# A nanobody against a Streptomyces ArsR family transcriptional regulator

The target, an ArsR family transcriptional regulator from Streptomyces: MVNEQTGRWSFLTGYARVLIVVARDPAIRLCDIAAACHITERTAQNIVTGLEQAGYLRRERAGRRTRYILCLDGTLRHPTEAHLPVRALLELFTRHDGKR

The starting nanobody, numbered sequentially along its chain: QVQLVESGGALVQPGGSLRLSCAASGFTYKYFEDRWYRQAPGKEREWVAGITSLFRSPSYEDSVEGRFTISRDDARNTVYLQMNSLKPEDTAVYYCTKVVLVSRSSPPIYYWGQGTQVTVSS

Modelled complex:
């Protein structure tokens, strides 16, 4: 119920954070997803798998790297936001994103 | 209907530079990724670089990072690959690609160019 990190909450879920990070760099490594989102690699793997199972991304092999292909017109899952595509969420971060 | 045409491939000396272009026509999707792939004789096609339409964030395969730069000119619907510090192992046919995933339940759509030859001779 209360997370072990002193009961702090955040506006975004880990799923949203992983999706944003992958959208910035579809060739990002799993370890770098984990580092960017401040989660374990196991947690990052579970989130990526969940996003893929729901159809929001596809993994493909590109040599030794995994690449991601995002379904940006897929709608958000919760009924209160289900009228919005994923790209609407991601666009908030294009206006405030640093370079590279 | 959709056409991707690569140009700019040439024979260059090791350490030289080359700029590839990929002009697109008939492509109407707003959210996609531009990619460059290459294929050396007897080898599998490999990804080289990509840039997304939304974040415009470039990404690179390790062996080319720091030497190659992908960029886009939206007005001309053209993608570029600036290749610096070229090495013999960069010799390959280079292909541009556009990749789109339009539905959560369908496979991605890939559009490919015909390729342009880059040869780096020692």
């Amino acid at each position: 119920m209360v997370n072990e990190q002193t009961g702090r909450w955040s506006f975004l879920t880990g799923y949203a954070r992983v999706l944003i990070v992958v959208a910035r760099d579809p060739a990002i490594r799993l370890c770098d997803i984990a580092a960017a989102c401040h989660i374990t690699e196991r947690t990052a793997q579970n989130i990526v798998t969940g996003l893929e199972q729901a159809g929001y991304l596809r993994r493909e092999r590109a040599g030794r790297r995994t690449r991601y292909i995002l379904c940006l017109d897929g709608t958000l899952r919760h009924p209160t936001e289900a009228h919005l595509p994923v790209r609407a969420l991601l666009e908030l971060f294009t206006r405030h994103d640093g370079k590279r | 209907q959709v056409q991707l045409v690569e140009s700019g491939g040439a024979l260059v000396q090791p350490g030289g530079s080359l700029r590839l272009s990929c002009a697109a026509s008939g492509f109407t999707y707003k959210y996609f990724e531009d990619r460059w792939y290459r294929q050396a004789p007897g080898k599998e096609r490999e990804w080289v670089a990509g840039i997304t339409s939304l974040f415009r964030s470039p990404s690179y395969e390790d062996s080319v990072e720091g030497r190659f730069t992908i960029s886009r000119d939206d007005a001309r619907n053209t993608v570029y690959l600036q290749m610096n510090s070229l090495k013999p192992e960069d010799t390959a046919v280079y292909y541009c690609t556009k990749v789109v995933l339009v539905s959560r339940s369908s496979p991605p759509i890939y559009y490919w160019g015909q390729g342009t030859q880059v040869t780096v001779s020692s």

Nothing was measured in the lab; every structure and outcome here is a computed prediction.

## CDR1, CDR2 and the target's helices and R67

The first variant carried F55→G and S57→E in the binder's CDR2, and predicted affinity fell sharply. F55 had rested against the target's A23, R24, L90 and T94, whereas glycine only grazed A23. S57 had hydrogen-bonded to the backbone of target R24, a residue the glutamate hardly touched. Either loss could have contributed, and the starting design remained the current lead.

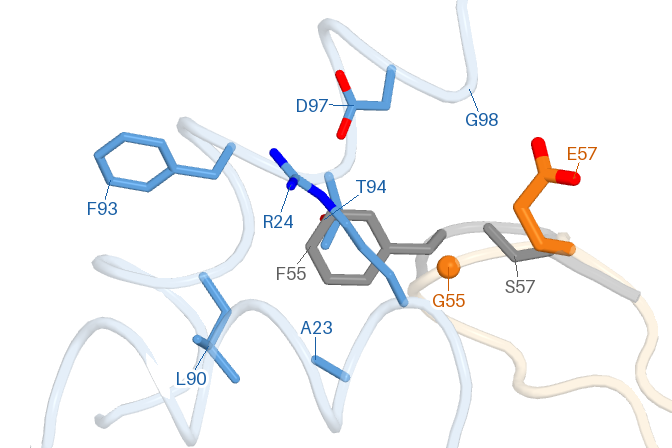
F55→G and S57→E near target A23, R24, L90 and T94, with old side chains gray, new ones orange and target residues blue. Throughout, dashed lines are the polar contacts of just the one model drawn; only those that persist from model to model count as bonds in the text.

E33→K in CDR1, with P107→L in CDR3, ranked far worse. The variant could not be placed reliably on the target, so only the old contacts offered a clue. E33 had formed a salt bridge with target R67, while P107 had merely brushed target R58. Putting a positive charge opposite R67 seemed the likelier cause.

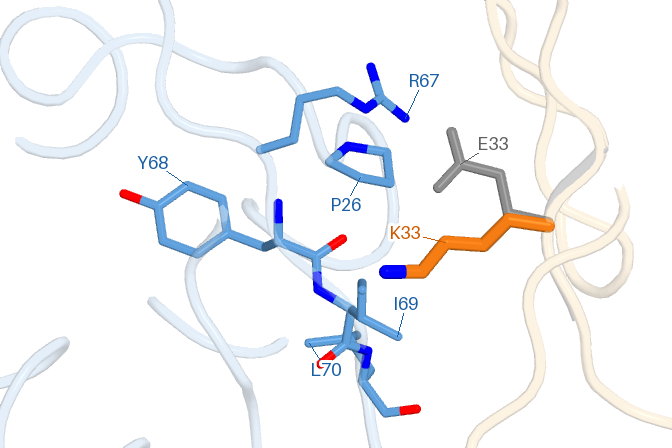
E33→K, with the variant laid onto the earlier design's pose, near target P26, R67 and I69.

R35→D and L54→F together were predicted to improve binding, and this variant became the current lead. R35 had paired with target E60 but also sat close to the positive charge of target R67. Aspartate replaced that repulsion with a salt bridge to R67, and the binder's Y37 switched its hydrogen bond from E60 to R67. F54 kept the leucine's contacts with target L72, L90 and T94 and extended to R87 and E91. Both changes made chemical sense, though their shares could not be separated.

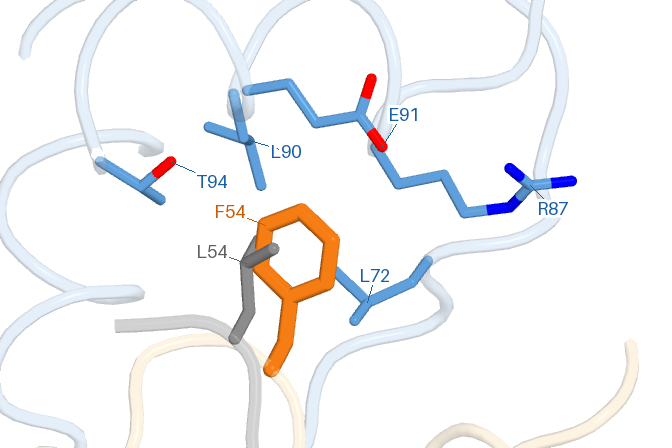
L54→F among target L72, R87, L90, E91 and T94.

Combining T52→D with the reversion F54→L was computed to be unfavorable. T52 had leaned on target P26; aspartate left it and only skimmed target A23. The smaller leucine lost target R87 and T94, although the binder's Y31 picked up a hydrogen bond to R87. Poorer packing at either position may have been responsible.

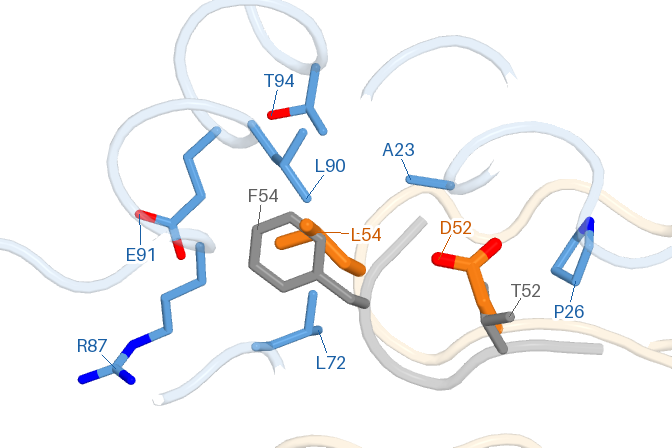
F54→L and T52→D with target A23, P26, L72, R87, L90 and T94.

With S57→D and the CDR3 mutation V99→I, predicted affinity fell. Aspartate traded the serine's hydrogen bond to the backbone of target R24 for a salt bridge with its side chain. Isoleucine lay against target I69 just as valine had, and elsewhere the backbone of binder Y60 lost its hydrogen bond to target R65. Burying charges carries a desolvation cost, so a new salt bridge need not repay the bond it replaces.

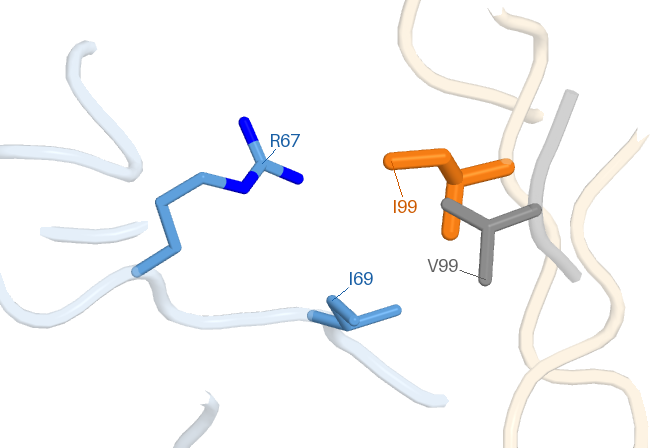
V99→I beside target R67 and I69.

Y31→M in CDR1, again paired with S57→D, was expected to hurt. Methionine kept the tyrosine's contacts with target L72 and R87, while D57 made the same exchange at target R24. The repeat cast suspicion on the aspartate, though it was not tested alone.

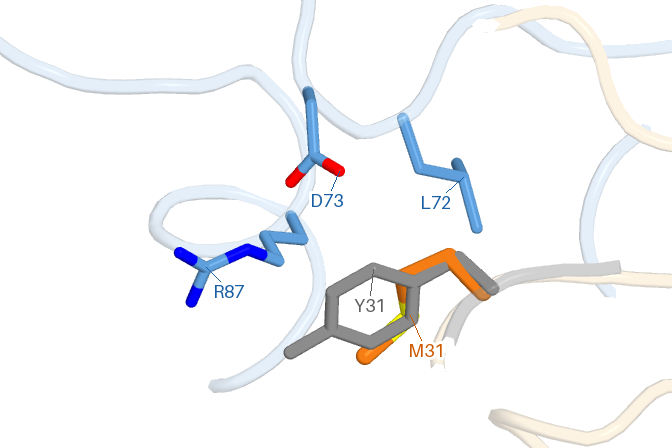
Y31→M next to target L72, D73 and R87.

F55→N with P107→A left predicted affinity about unchanged, and the current lead was kept. Asparagine gave up the ring's packing against target A23, R24 and T94 but hydrogen-bonded to the A23 backbone. Alanine, like proline, scarcely reached target R58. Position 55 apparently did not need an aromatic ring, perhaps because a polar contact could stand in for it.

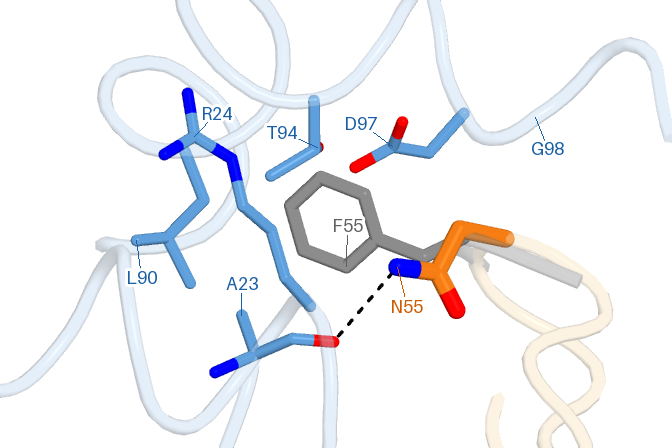
F55→N near target A23, R24, L90 and T94.

The variant with D35→Y and S106→E ranked worse. Tyrosine lay against target R67 and hydrogen-bonded to it, but could not supply the aspartate's salt bridge. In CDR3, position 106 bonded to target R58 through its own backbone, and glutamate preserved that. The lost negative charge beside R67 was the more plausible explanation.

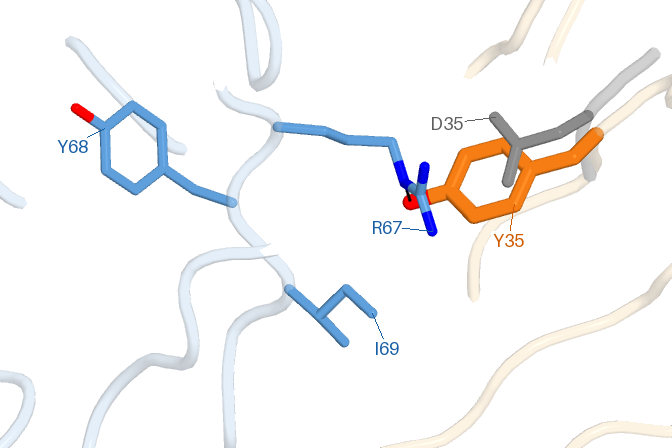
D35→Y alongside target R67, Y68 and I69.

## CDR3 on the target's strands, and the CDR2 flank

L101→I and V102→D, both in CDR3, were predicted to impair binding. Leucine had spanned target L57, R58, I69, L70 and C71; isoleucine, which branches closer to the backbone, no longer met L57 or R58. Position 102 stayed at the fringe of target C71, and binder R104 lost its contact with that residue. Reduced coverage at 101 was a reasonable suspect, though the added charge may also have mattered.

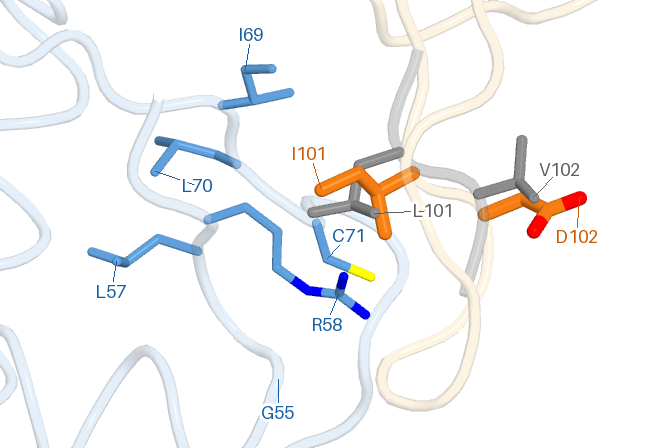
L101→I and V102→D facing target L57, R58, I69, L70 and C71.

Predicted affinity also fell with F54→L and V99→L. This time leucine at 54 lost target L72 and R87, while leucine at 99 found no partner beyond target I69. Other contacts slipped too, including binder Y60 with target R65 and binder L101 with target L57. Both reversions at 54 had now fared worse, consistent with a preference for the broader ring, although neither came alone.

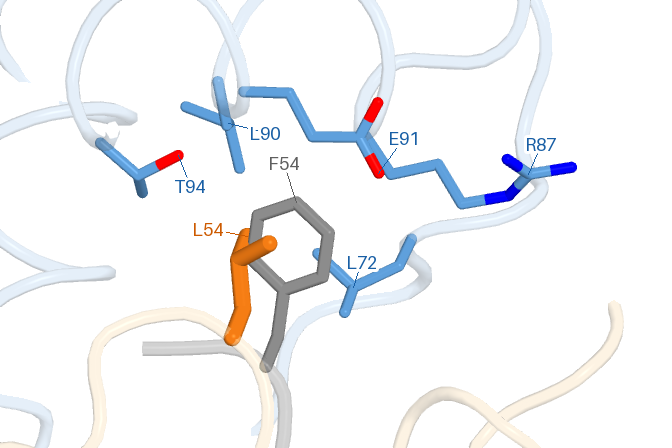
F54→L amid target L72, R87, L90, E91 and T94.

S57→G together with V102→E was computed to be unfavorable. Glycine lacked the hydroxyl that had bonded to the backbone of target R24, and glutamate at 102 remained as marginal to target C71 as valine. New hydrogen bonds from binder Y31 to target R87 and binder Y110 to target R67 evidently did not compensate. The missing serine, another acid at 102, or both could account for this.

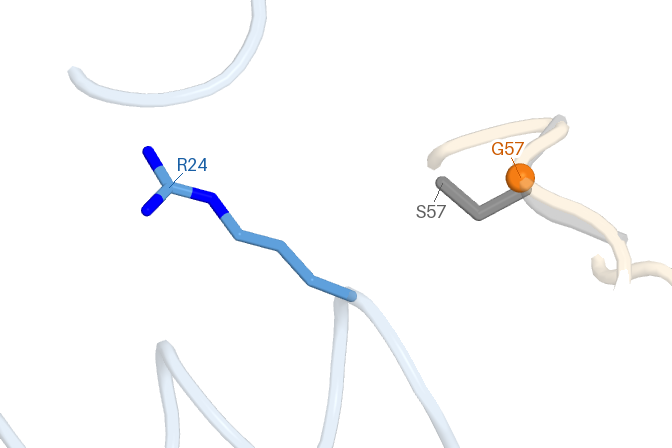
S57→G beside target R24.

V99→W and P108→D were expected to hurt severely, and no trustworthy arrangement of the complex emerged. V99 had sat against target I69, and P108 against target R58 and I69. Tryptophan may have been too bulky there, and aspartate would have brought charge to a largely nonpolar contact, but without new contacts to inspect these remained guesses.

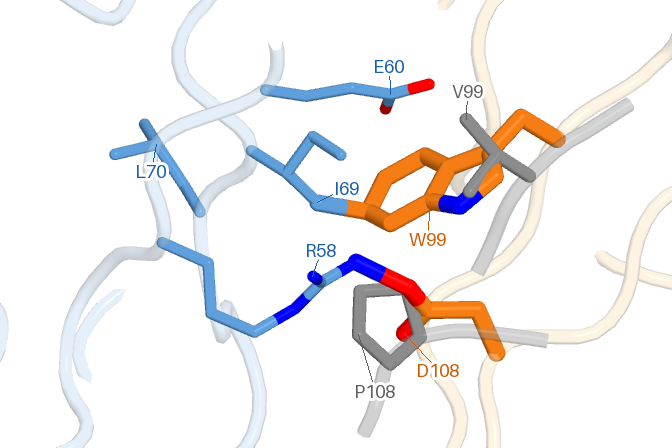
V99→W and P108→D with target R58, E60, I69 and L70.

With F55→L and L101→F, predicted affinity rose, and the variant became the current lead. L55 retained target A23, R24 and T94, and F101 met the same target residues as the leucine: L57, R58, I69, L70 and C71. Binder E65, in the framework, gained a salt bridge with target R65, while binder W47, T52 and S106 loosened their hold on target A27, P26 and R58, respectively. The ring at 101 may have filled its site more completely, but the contacts alone did not explain the gain.

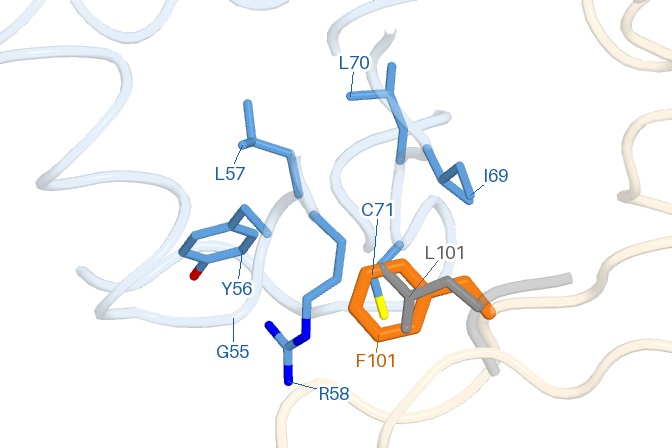
L101→F against target L57, R58, I69, L70 and C71.

## CDR2 near target P26 and CDR3 near target G55

S59→N with R104→Y ranked far worse than the current lead, and the variant's position on the target was uncertain. S59 had nestled against target A27. R104 had hydrogen-bonded to the backbone of target A54 and lain along G55, Y56 and G74, despite the nearby positive charge of target R77. Tyrosine would have removed that repulsion but perhaps could not follow the arginine's flexible path; an effect of N59 could not be excluded.

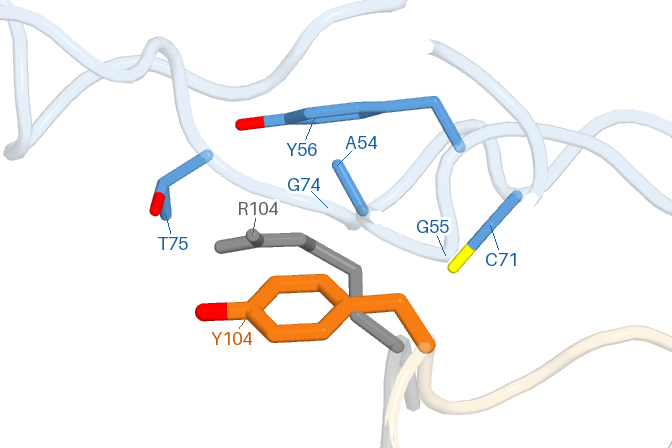
R104→Y near target A54, G55, Y56 and G74.

T52→M and F101→N were predicted to impair binding. Methionine made fuller contact than threonine, reaching target A23 and P26, yet binder L55 and S57 lost their packing and hydrogen bond, respectively, with target R24. Asparagine at 101 kept target L70 and C71 but let go of L57, R58 and I69. A small polar residue probably suited that patch poorly, and methionine may have displaced its CDR2 neighbors.

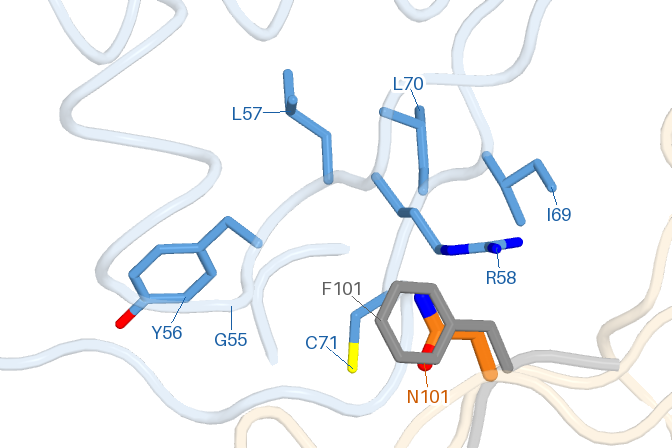
F101→N opposite target L57, R58, I69, L70 and C71.

The variant with S57→R and F101→Y ranked about the same and was not carried forward. Arginine kept a hydrogen bond to the backbone of target R24 and lay along that residue, while giving up the serine's contacts with target A23 and P26. Tyrosine preserved the phenylalanine's packing and added a hydrogen bond to the backbone of target G55. Both mutations may have been tolerated, or a gain at one may have offset a loss at the other.

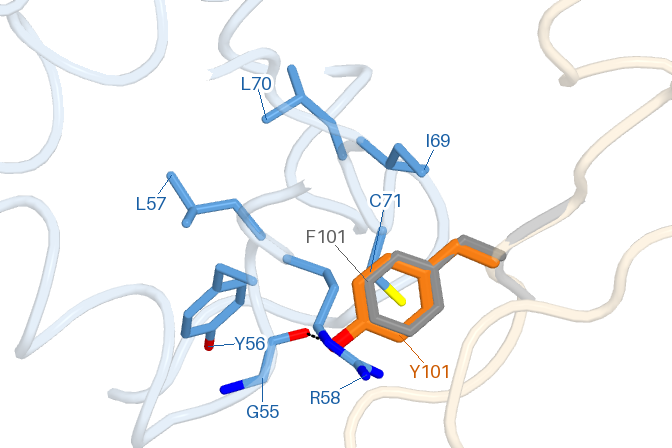
F101→Y with target G55, L57, R58, I69, L70 and C71.

## The whole interface

The best design carried R35→D, L54→F, F55→L and L101→F. It ranked far better than the starting nanobody, and its interface was predicted with confidence.

Its sequence: QVQLVESGGALVQPGGSLRLSCAASGFTYKYFEDDWYRQAPGKEREWVAGITSFLRSPSYEDSVEGRFTISRDDARNTVYLQMNSLKPEDTAVYYCTKVVFVSRSSPPIYYWGQGTQVTVSS

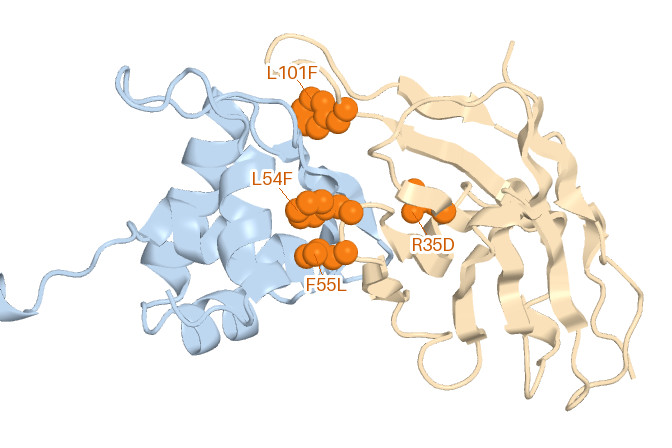
The final complex, with the target pale blue, the binder pale orange and the side chains that differ from the start as orange spheres.

Because mutations always came in pairs, the preferences at single positions are inferences. The predictions favored acidic side chains at binder positions 33 and 35, facing target R67. Around them, binder Y37 and Y110 hydrogen-bonded to target E60, while the framework's D62 paired with target R29 and R65, and its E65 with R65.

They also favored aromatic rings at binder 54, over target L72, R87, L90 and E91, and at binder 101, across the target strands bearing L57 and I69. Binder 57 did best with a side chain that hydrogen-bonded to the backbone of target R24, as serine and arginine did. Binder 55 was more permissive, with leucine in the best design and phenylalanine or asparagine apparently acceptable. In CDR3, the predictions supported keeping the compact V99 and P108 and the long, flexible R104.

On the same computed evidence, the binder changes to avoid were positive charge at 33 or 35, glycine at 55 or 57, extra bulk at 99, and side chains at 101 that fell short of target L57 and R58. Although the target site was rich in arginine, added acid was no general remedy: every variant that introduced one at binder 52, 57, 102, 106 or 108 ranked worse, and the only new acid the predictions favored sat directly opposite target R67.